Mutations in an antibody Fv directed at a DUF1801 domain-containing protein from Gammaproteobacteria

Target sequence: MESIIKDYPINAKLYLQKLDQWITQLCEQHNLGPIEQSVKWGEASFSVKTGSPIRMDWKAKAPEYVSLFFNCQAKLVDTFRELYGDQLSLVGNRELALPLDQPIPEEAVKHCLLLALTYKKVKHLPLLGA

Starting Fv: VH: DVQLQESGPSLVKPSQTLSLTCSVTGDSMFLIVSSWIRKFPGNRLEYMGYVILERLTRYNPSLKSRISITRDTSKNQYYLDLNSVTTEDTATYYCANGGLVYWGQGTLVTVSA VL: DIVLTQSPATLSVTPGNSVSLSCRASQSISNNLHWYQQKSHESPRLLIKYASELDSGIPSRFRGRGRGTRFRLSINSVETEDFGMYFCQQYKKRLVTFGGGTKLEIK

A model of the two together, with the target as the first chain:
């Protein structure tokens, strides 16, 4: 990931690095993994056997936020909207946008990350078991 | 598969703290959202609250000053503490998770002098 | 707070007949309304999720419908194993609430 974000603004790097740390911590805490990190379409991608891939990036065309991306055919963003639509910026069917001028809502975002990391185990449950 | 089991006292005196344990066996992801529900005499269900992650809790407003839900992931357990009970807290207490799909068997707690 | 009001409180039916149970929400909850059955001495069992989606293993005689504030659970040709309590439940706004229940009993 570090080579991909080398030329990003410092605040975008800090947000992406924090999200990376949270994914790692959640996987360790819940015995998920190993984490497969890759680059897809220039974006950092994180996968575990139990879950659905999480991608993250900052785009110069929308410099005011960092985004998490999820599989558009999964129930993820729709579920996040039901749980946190009054707190999180959820765009379309695959994007969670984080404004760089605000603190990340840590507990809401960690919950969304954990739902993605456990998706294959929870996809049959109401609200993914939230 | 996920199995839940409540344990704790069946009789508690008024003004004491009711403390229950939910033991969870099976897949550890069942500890993502950990809930307590109670059923009163007369069959009314009340959602009491949940804990998720280490410290994210949300409690029924009617209970928020008296209730604490905590967890110990190393033991695959989570707990209910309900302070200052009265006879009106007599109920069958359930632990549940998985979007309220997996439930314990329930434990009857009677609050009586 | 979202209040769920179920009616009737008790419904008596002869096996083979069909019934319908009502749940009303105090404000719109979209389709975030779920139905549970609880028989004596058992834990609640999920029947229908998202107002109309049968859970796995639930007989097709159960049907849910509704959106917004008005929801119904229908049971076509009630069988003897269907008697018990029925609860509606909502998740909207991260606060779970249950309706007061409908008791389905043999006439």
């Amino acid at each position: 990931m570090e080579s991909i974000i080398k030329d990003y603004p410092i605040n975008a790097k800090l947000y992406l690095q924090k999200l990376d740390q949270w994914i790692t911590q959640l996987c360790e805490q819940h015995n998920l993994g190993p984490i497969e990190q890759s680059v897809k379409w220039g974006e950092a991608s994180f996968s575990v056997k139990t879950g659905s891939p999480i991608r993250m990036d900052w785009k110069a065309k929308a410099p005011e936020y960092v985004s998490l991306f999820f599989n558009c055919q999964a129930k993820l963003v729709d579920t996040f909207r039901e749980l946190y639509g009054d707190q999180l910026s959820l765009v379309g069917n695959r994007e969670l946008a984080l404004p760089l001028d605000q603190p990340i809502p840590e507990e809401a975002v960690k919950h969304c990350l954990l739902l993605a990391l456990t998706y294959k185990k929870v996809k049959h449950l109401p609200l993914l078991g939230a | 598969d996920v199995q839940l089991q409540e344990s704790g006292p069946s009789l508690v005196k008024p003004s004491q703290t009711l403390s229950l344990t939910c033991s969870v066996t099976g897949d550890s992801m069942f500890l993502i959202v950990s809930s307590w529900i109670r059923k009163f005499p007369g069959n009314r269900l009340e959602y009491m609250g949940y804990v998720i992650l280490e410290r994210l809790t949300r409690y029924n407003p009617s209970l928020k000053s008296r209730i604490s839900i905590t967890r110990d992931t190393s033991k695959n357990q989570y707990y209910l503490d309900l302070n200052s009970v009265t006879t009106e807290d007599t109920a069958t207490y359930y632990c549940a998770n998985g979007g309220l799909v997996y439930w314990g068997q329930g434990t009857l707690v009677t609050v009586s002098a | 707070d979202i209040v769920l009001t179920q009616s009737p409180a008790t419904l008596s039916v002869t096996p083979g007949n069909s019934v319908s149970l009502s749940c009303r929400a105090s404000q719109s909850i979209s389709n975030n309304l779920h139905w549970y059955q609880q028989k004596s001495h058992e834990s609640p069992r999920l029947l229908i999720k998202y107002a109309s989606e049968l859970d796995s293993g639930i007989p097709s005689r159960f049907r849910g419908r509704g959106r917004g504030t008005r929801f119904r659970l229908s049971i076509n040709s009630v069988e003897t194993e269907d008697f018990g309590m029925y609860f509606c439940q909502q998740y909207k706004k991260r606060l779970v609430t249950f309706g007061g229940g409908t008791k389905l009993e043999i006439k």

Residues were numbered sequentially along each chain; H: and L: mark the binder's heavy and light chains, and target residues carry no prefix. The site comprised a helical surface bearing Glu107, Lys110, His111 and Leu114, a patch around Glu82, Leu83 and Tyr84, and the C-terminal loop from His124 to Ala130. All structures and binding outcomes were computational estimates, and none was measured. Each variant was compared with the template, the best design up to that point.

1. Threonine in place of H:Val33, with valine in place of H:Ile52, was predicted to bind better. The new side chains kept the old contacts, with Ala130 and His111 respectively, so local packing did not explain the gain. Elsewhere, L:Arg94 formed a salt bridge with Asp86. This variant became the template.

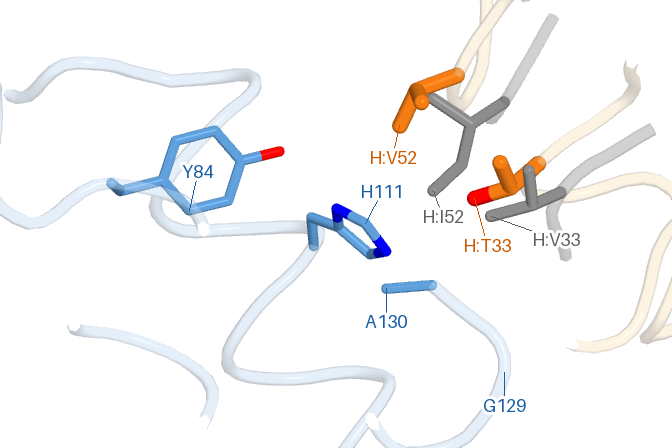
Threonine in place of H:Val33 and valine in place of H:Ile52, near Ala130 and His111, with old side chains gray, new ones orange and target residues blue. These views use one predicted model apiece and draw its polar contacts as dashes; the text goes by what most predictions agree on, which may be fewer bonds.

2. With valine in place of both H:Thr33 and H:Glu54, binding was expected to be poorer. H:Val33 still rested on Ala130, but H:Val54 lost the glutamate's marginal contact with Glu107. H:Leu53 also left Lys110, a loss that new packing between H:Ile32 and His111 may not have offset.

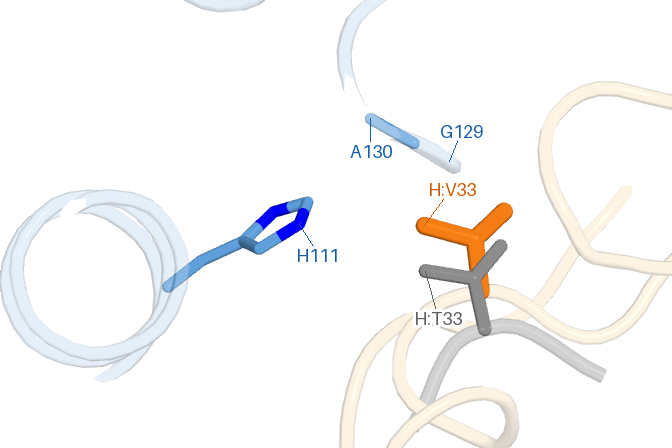
Valine in place of H:Thr33, with His111, Gly129 and Ala130.

3. For predicted binding, phenylalanine in place of H:Leu56 with arginine in place of L:Lys92 was beneficial. The ring reached Glu106 as well as Glu107, and the arginine kept the salt bridge with Glu82 while adding packing against it. Both larger side chains plausibly covered more of these glutamates. L:Arg94 exchanged its Asp86 salt bridge for one with Glu107. Both mutations were carried forward.

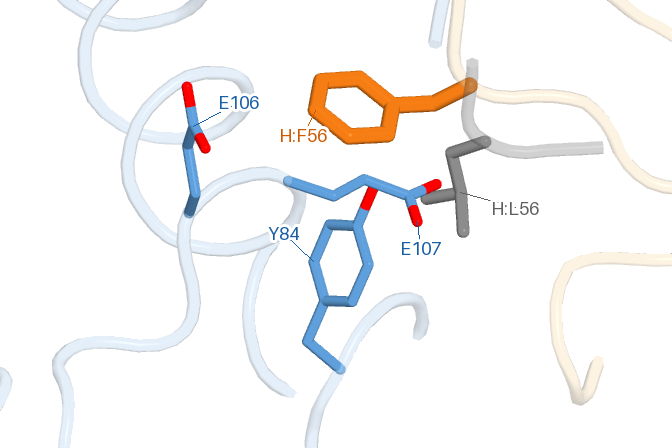
Phenylalanine in place of H:Leu56, with Tyr84, Glu106 and Glu107.

4. Glycine in place of H:Ile32, with aspartate in place of H:Gly99, rendered the binder far less potent in the prediction. No reliable binding mode emerged. In the template, H:Ile32 lay against Leu114 and H:Gly99 made a backbone hydrogen bond with Gly129. Removing hydrophobic packing, or crowding that close approach with a charged group, could have been responsible.

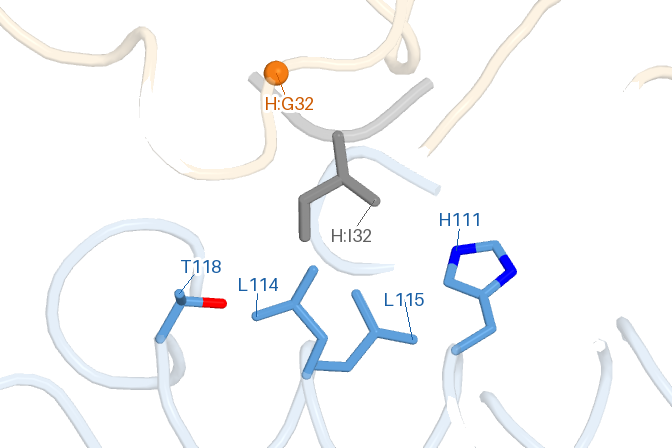
Glycine in place of H:Ile32, laid onto the template's pose, with His111, Leu114, Leu115 and Thr118.

5. The binder bearing phenylalanine in place of H:Val52 and serine in place of H:Tyr102 was predicted to engage the target far less tightly. Its placement was too uncertain to assign contacts. H:Val52 had sat against His111, where a ring may not have fitted, while H:Tyr102 had only grazed His124 and Leu125.

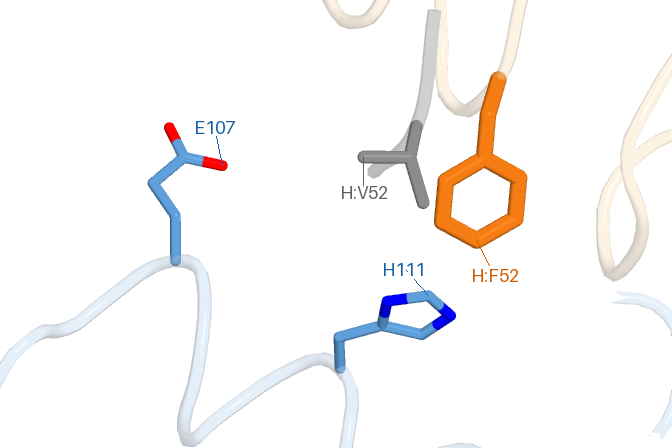
Phenylalanine in place of H:Val52, with Glu107 and His111.

6. Valine in place of H:Thr33, with lysine in place of H:Arg55, was estimated to leave binding about the same. The Ala130 contact persisted, and lysine kept the Glu106 salt bridge without the arginine's close approach to the like-charged Lys110. Position 33 thus seemed to accept either small branched residue, pointing tentatively to H:Val54 as the liability in variant 2. The template was retained.

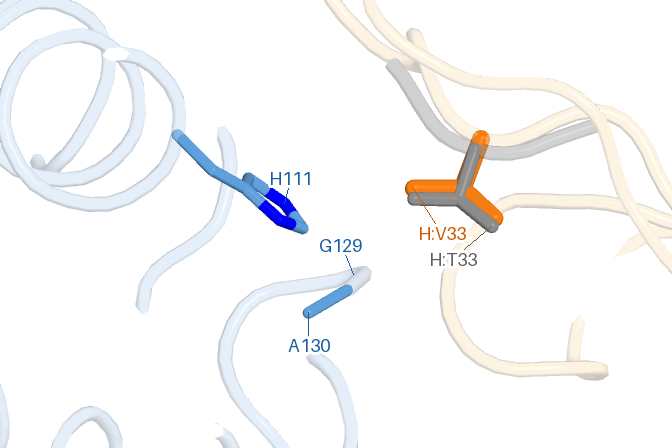
Valine in place of H:Thr33, beside His111, Gly129 and Ala130.

7. For tyrosine in place of both H:Leu53 and H:Phe56, the computed call was worse binding. H:Tyr53 met Leu26 instead of Lys110 and His111, and H:Tyr56 kept Glu107 but lost Glu106. The L:Arg94 salt bridge with Glu107 also disappeared. The larger, hydroxyl-bearing side chains apparently fitted this helix less well.

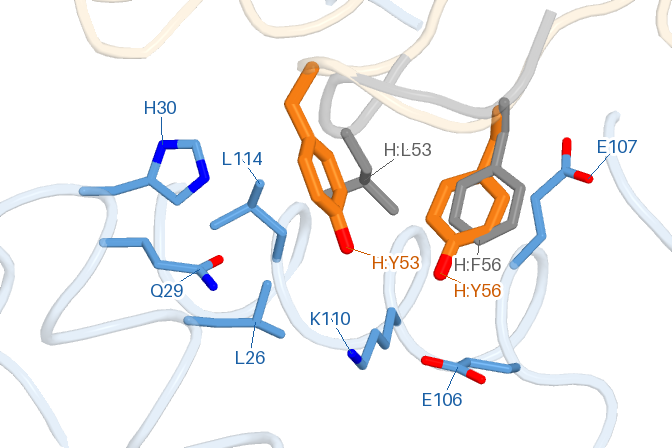
Tyrosine in place of H:Leu53 and H:Phe56, with Leu26, Glu106, Glu107 and Lys110.

8. With phenylalanine in place of H:Glu54 and asparagine in place of L:Lys93, binding was expected to be better. The glutamate had no lasting contact, whereas the ring lay against Gln29 and His30, plausibly extending the interface. The lysine had only brushed Glu82; the asparagine made a backbone hydrogen bond with it and packed against Asp86. Glu107 lost its salt bridge with L:Arg94 but gained a hydrogen bond from H:Tyr50 and packing from H:Val52. This variant became the template.

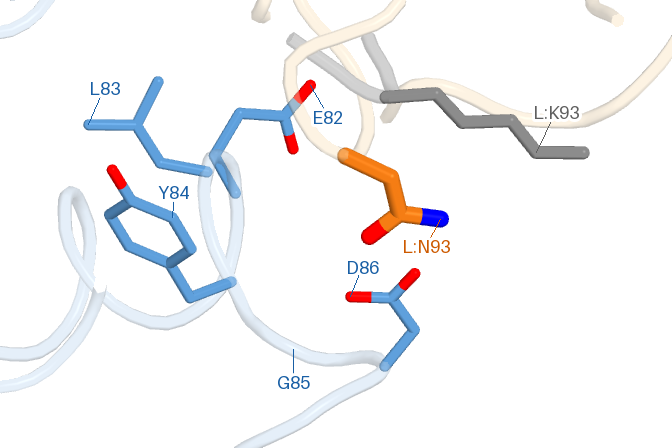
Asparagine in place of L:Lys93, with the target segment from Glu82 to Asp86.

9. For predicted binding, lysine in place of H:Arg58 with glycine in place of L:Arg94 was strongly detrimental. L:Arg94 had packed against Leu83 and Tyr84 and hydrogen-bonded to the backbones of Leu83 and Ala130, linking two parts of the site. Glycine only skimmed Glu82 and Leu83. H:Lys58 formed a salt bridge with Asp86, where arginine had grazed Gln87, but this apparently could not compensate.

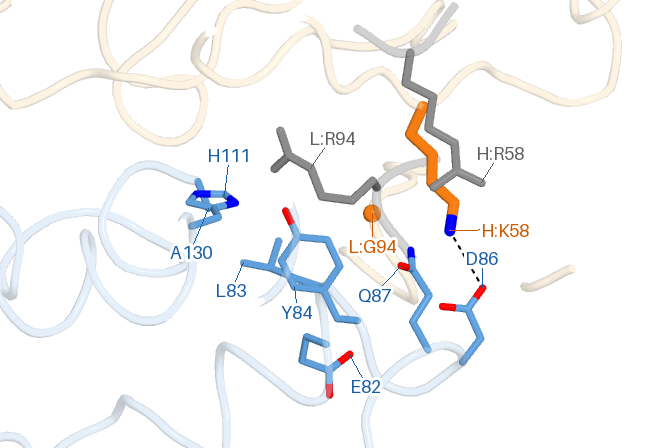
Glycine in place of L:Arg94 and lysine in place of H:Arg58, with Leu83, Tyr84, Asp86, Gln87 and Ala130.

10. Glycine in place of both H:Phe56 and L:Arg94 rendered the binder far less potent in the prediction. H:Gly56 lost Glu106 and scarcely reached Glu107, while L:Gly94 made only a backbone hydrogen bond with Glu82. Stripping two large side chains probably left both patches poorly covered.

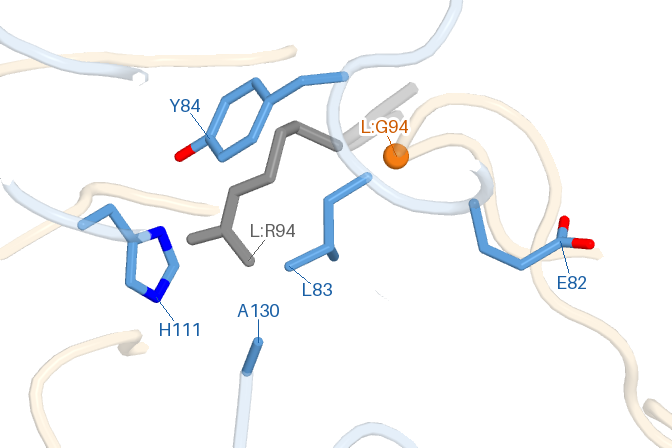
Glycine in place of L:Arg94, with Glu82, Leu83, Tyr84 and Ala130.

11. The binder bearing leucine in place of H:Ile32 and glycine in place of H:Arg55 was predicted to bind far less tightly. Leucine lost the isoleucine's packing on His111 and Leu114, suggesting that shape mattered beyond hydrophobicity. H:Arg55 had no stable contact in this template, but glycine may have loosened CDR-H2, whose H:Phe54 now met Leu26, Lys110 and Leu114.

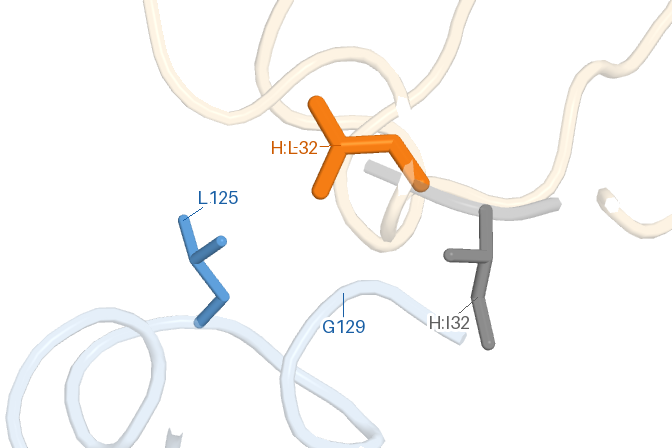
Leucine in place of H:Ile32, with the template laid onto the variant's pose, near Leu125 and Gly129.

12. Glycine in place of H:Arg55, with alanine in place of H:Val101, was estimated to diminish binding sharply. Valine had packed against Leu125 and Pro126, which the shorter alanine hardly reached. Neither residue at position 55 held a contact, but H:Val52 lost Glu107 and His111, again consistent with a disturbed CDR-H2.

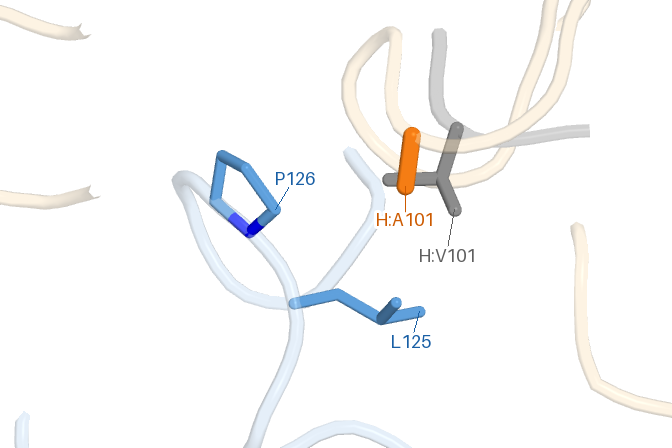
Alanine in place of H:Val101, with Leu125 and Pro126.

13. For leucine in place of H:Ser34 with lysine in place of H:Arg58, the computed call was far worse binding. No dependable pose was obtained. H:Ser34 had no regular target contact and H:Arg58 only grazed Gln87, so the contacts offered no explanation; leucine may have crowded the Fv internally.

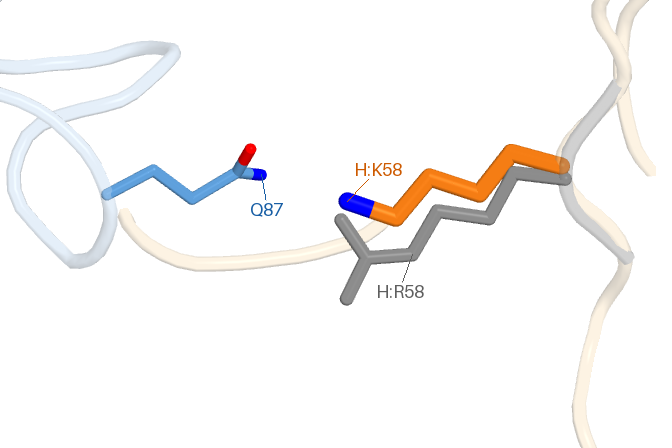
Lysine in place of H:Arg58, laid onto the template's pose, with Gln87.

14. With arginine in place of L:Asn93 and glycine in place of L:Arg94, binding was expected to be far poorer. L:Arg93 reproduced the asparagine's contacts with Glu82 and Asp86, but L:Gly94 again forfeited Tyr84 and Ala130. The glycine, shared with variants 9 and 10, was the likelier cause, although it was never tested alone.

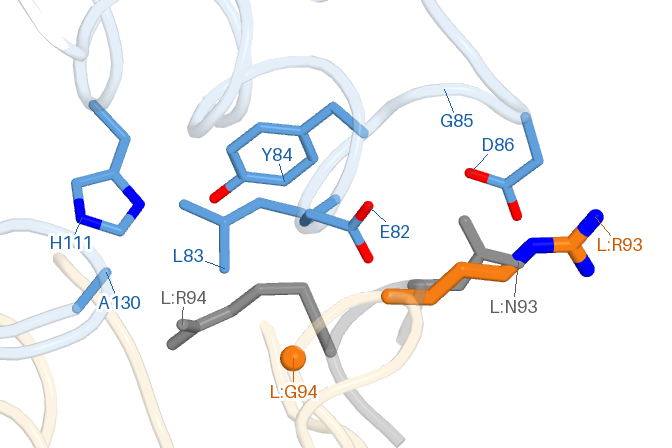
Arginine in place of L:Asn93 and glycine in place of L:Arg94, with Glu82, Leu83, Tyr84, Asp86 and Ala130.

15. For predicted binding, valine in place of both H:Phe56 and L:Tyr91 was strongly detrimental. L:Val91 still met Leu127, but H:Val56 reached only Glu107, losing Glu106. As in variants 9–12 and 14, H:Tyr50 and H:Val52 also lost Glu107, suggesting that the CDR-H2 fit was easily upset.

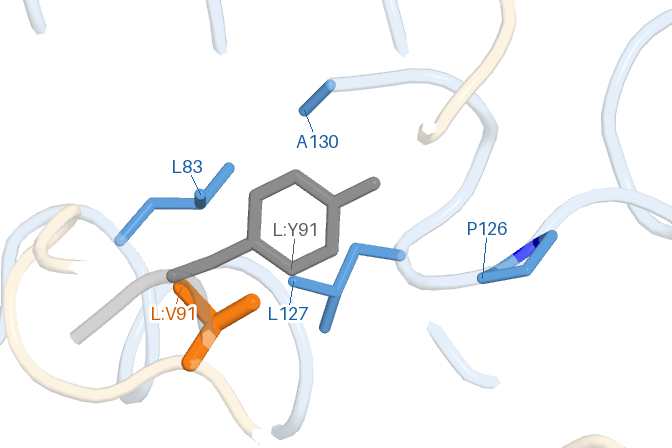
Valine in place of L:Tyr91, with Leu83, Pro126, Leu127 and Ala130.

Variant 8 was the best design overall, with a confidently modelled interface and far better predicted binding than the starting Fv. It carried H:Thr33, H:Val52, H:Phe54, H:Phe56, L:Arg92 and L:Asn93.

Final Fv: VH: DVQLQESGPSLVKPSQTLSLTCSVTGDSMFLITSSWIRKFPGNRLEYMGYVVLFRFTRYNPSLKSRISITRDTSKNQYYLDLNSVTTEDTATYYCANGGLVYWGQGTLVTVSA VL: DIVLTQSPATLSVTPGNSVSLSCRASQSISNNLHWYQQKSHESPRLLIKYASELDSGIPSRFRGRGRGTRFRLSINSVETEDFGMYFCQQYRNRLVTFGGGTKLEIK

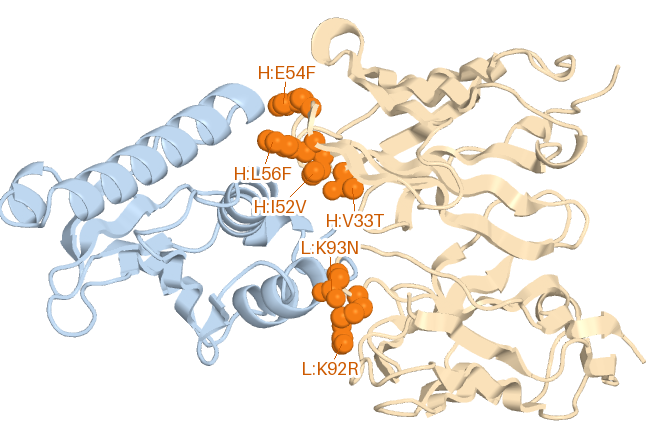
The final complex, with the target pale blue, the binder pale orange and side chains differing from the start as orange spheres.

Because mutations came in pairs, preferences at single positions remained inferences. On the helical surface, the predictions favored close hydrophobic packing: H:Ile32 on His111 and Leu114, compact H:Val52 and H:Leu53 around His111, H:Phe54 on Gln29 and His30, and H:Phe56 across Glu106 and Glu107, with H:Tyr50 hydrogen-bonded to Glu107. At the Glu82 patch, they favored a positive L:Arg92, backbone pairing from L:Asn93, and the long L:Arg94 spanning Leu83, Tyr84 and Ala130. The C-terminal loop was held by H:Val101, L:Leu46, L:Lys49, L:Tyr50 and L:Tyr91, with H:Gly99 and a small branched residue at H:33 near its tip. The predictions disfavored variants with glycine at H:32, H:55, H:56 or L:94, smaller side chains at H:101 or L:91, or added bulk at H:34, H:52, H:53 or H:99.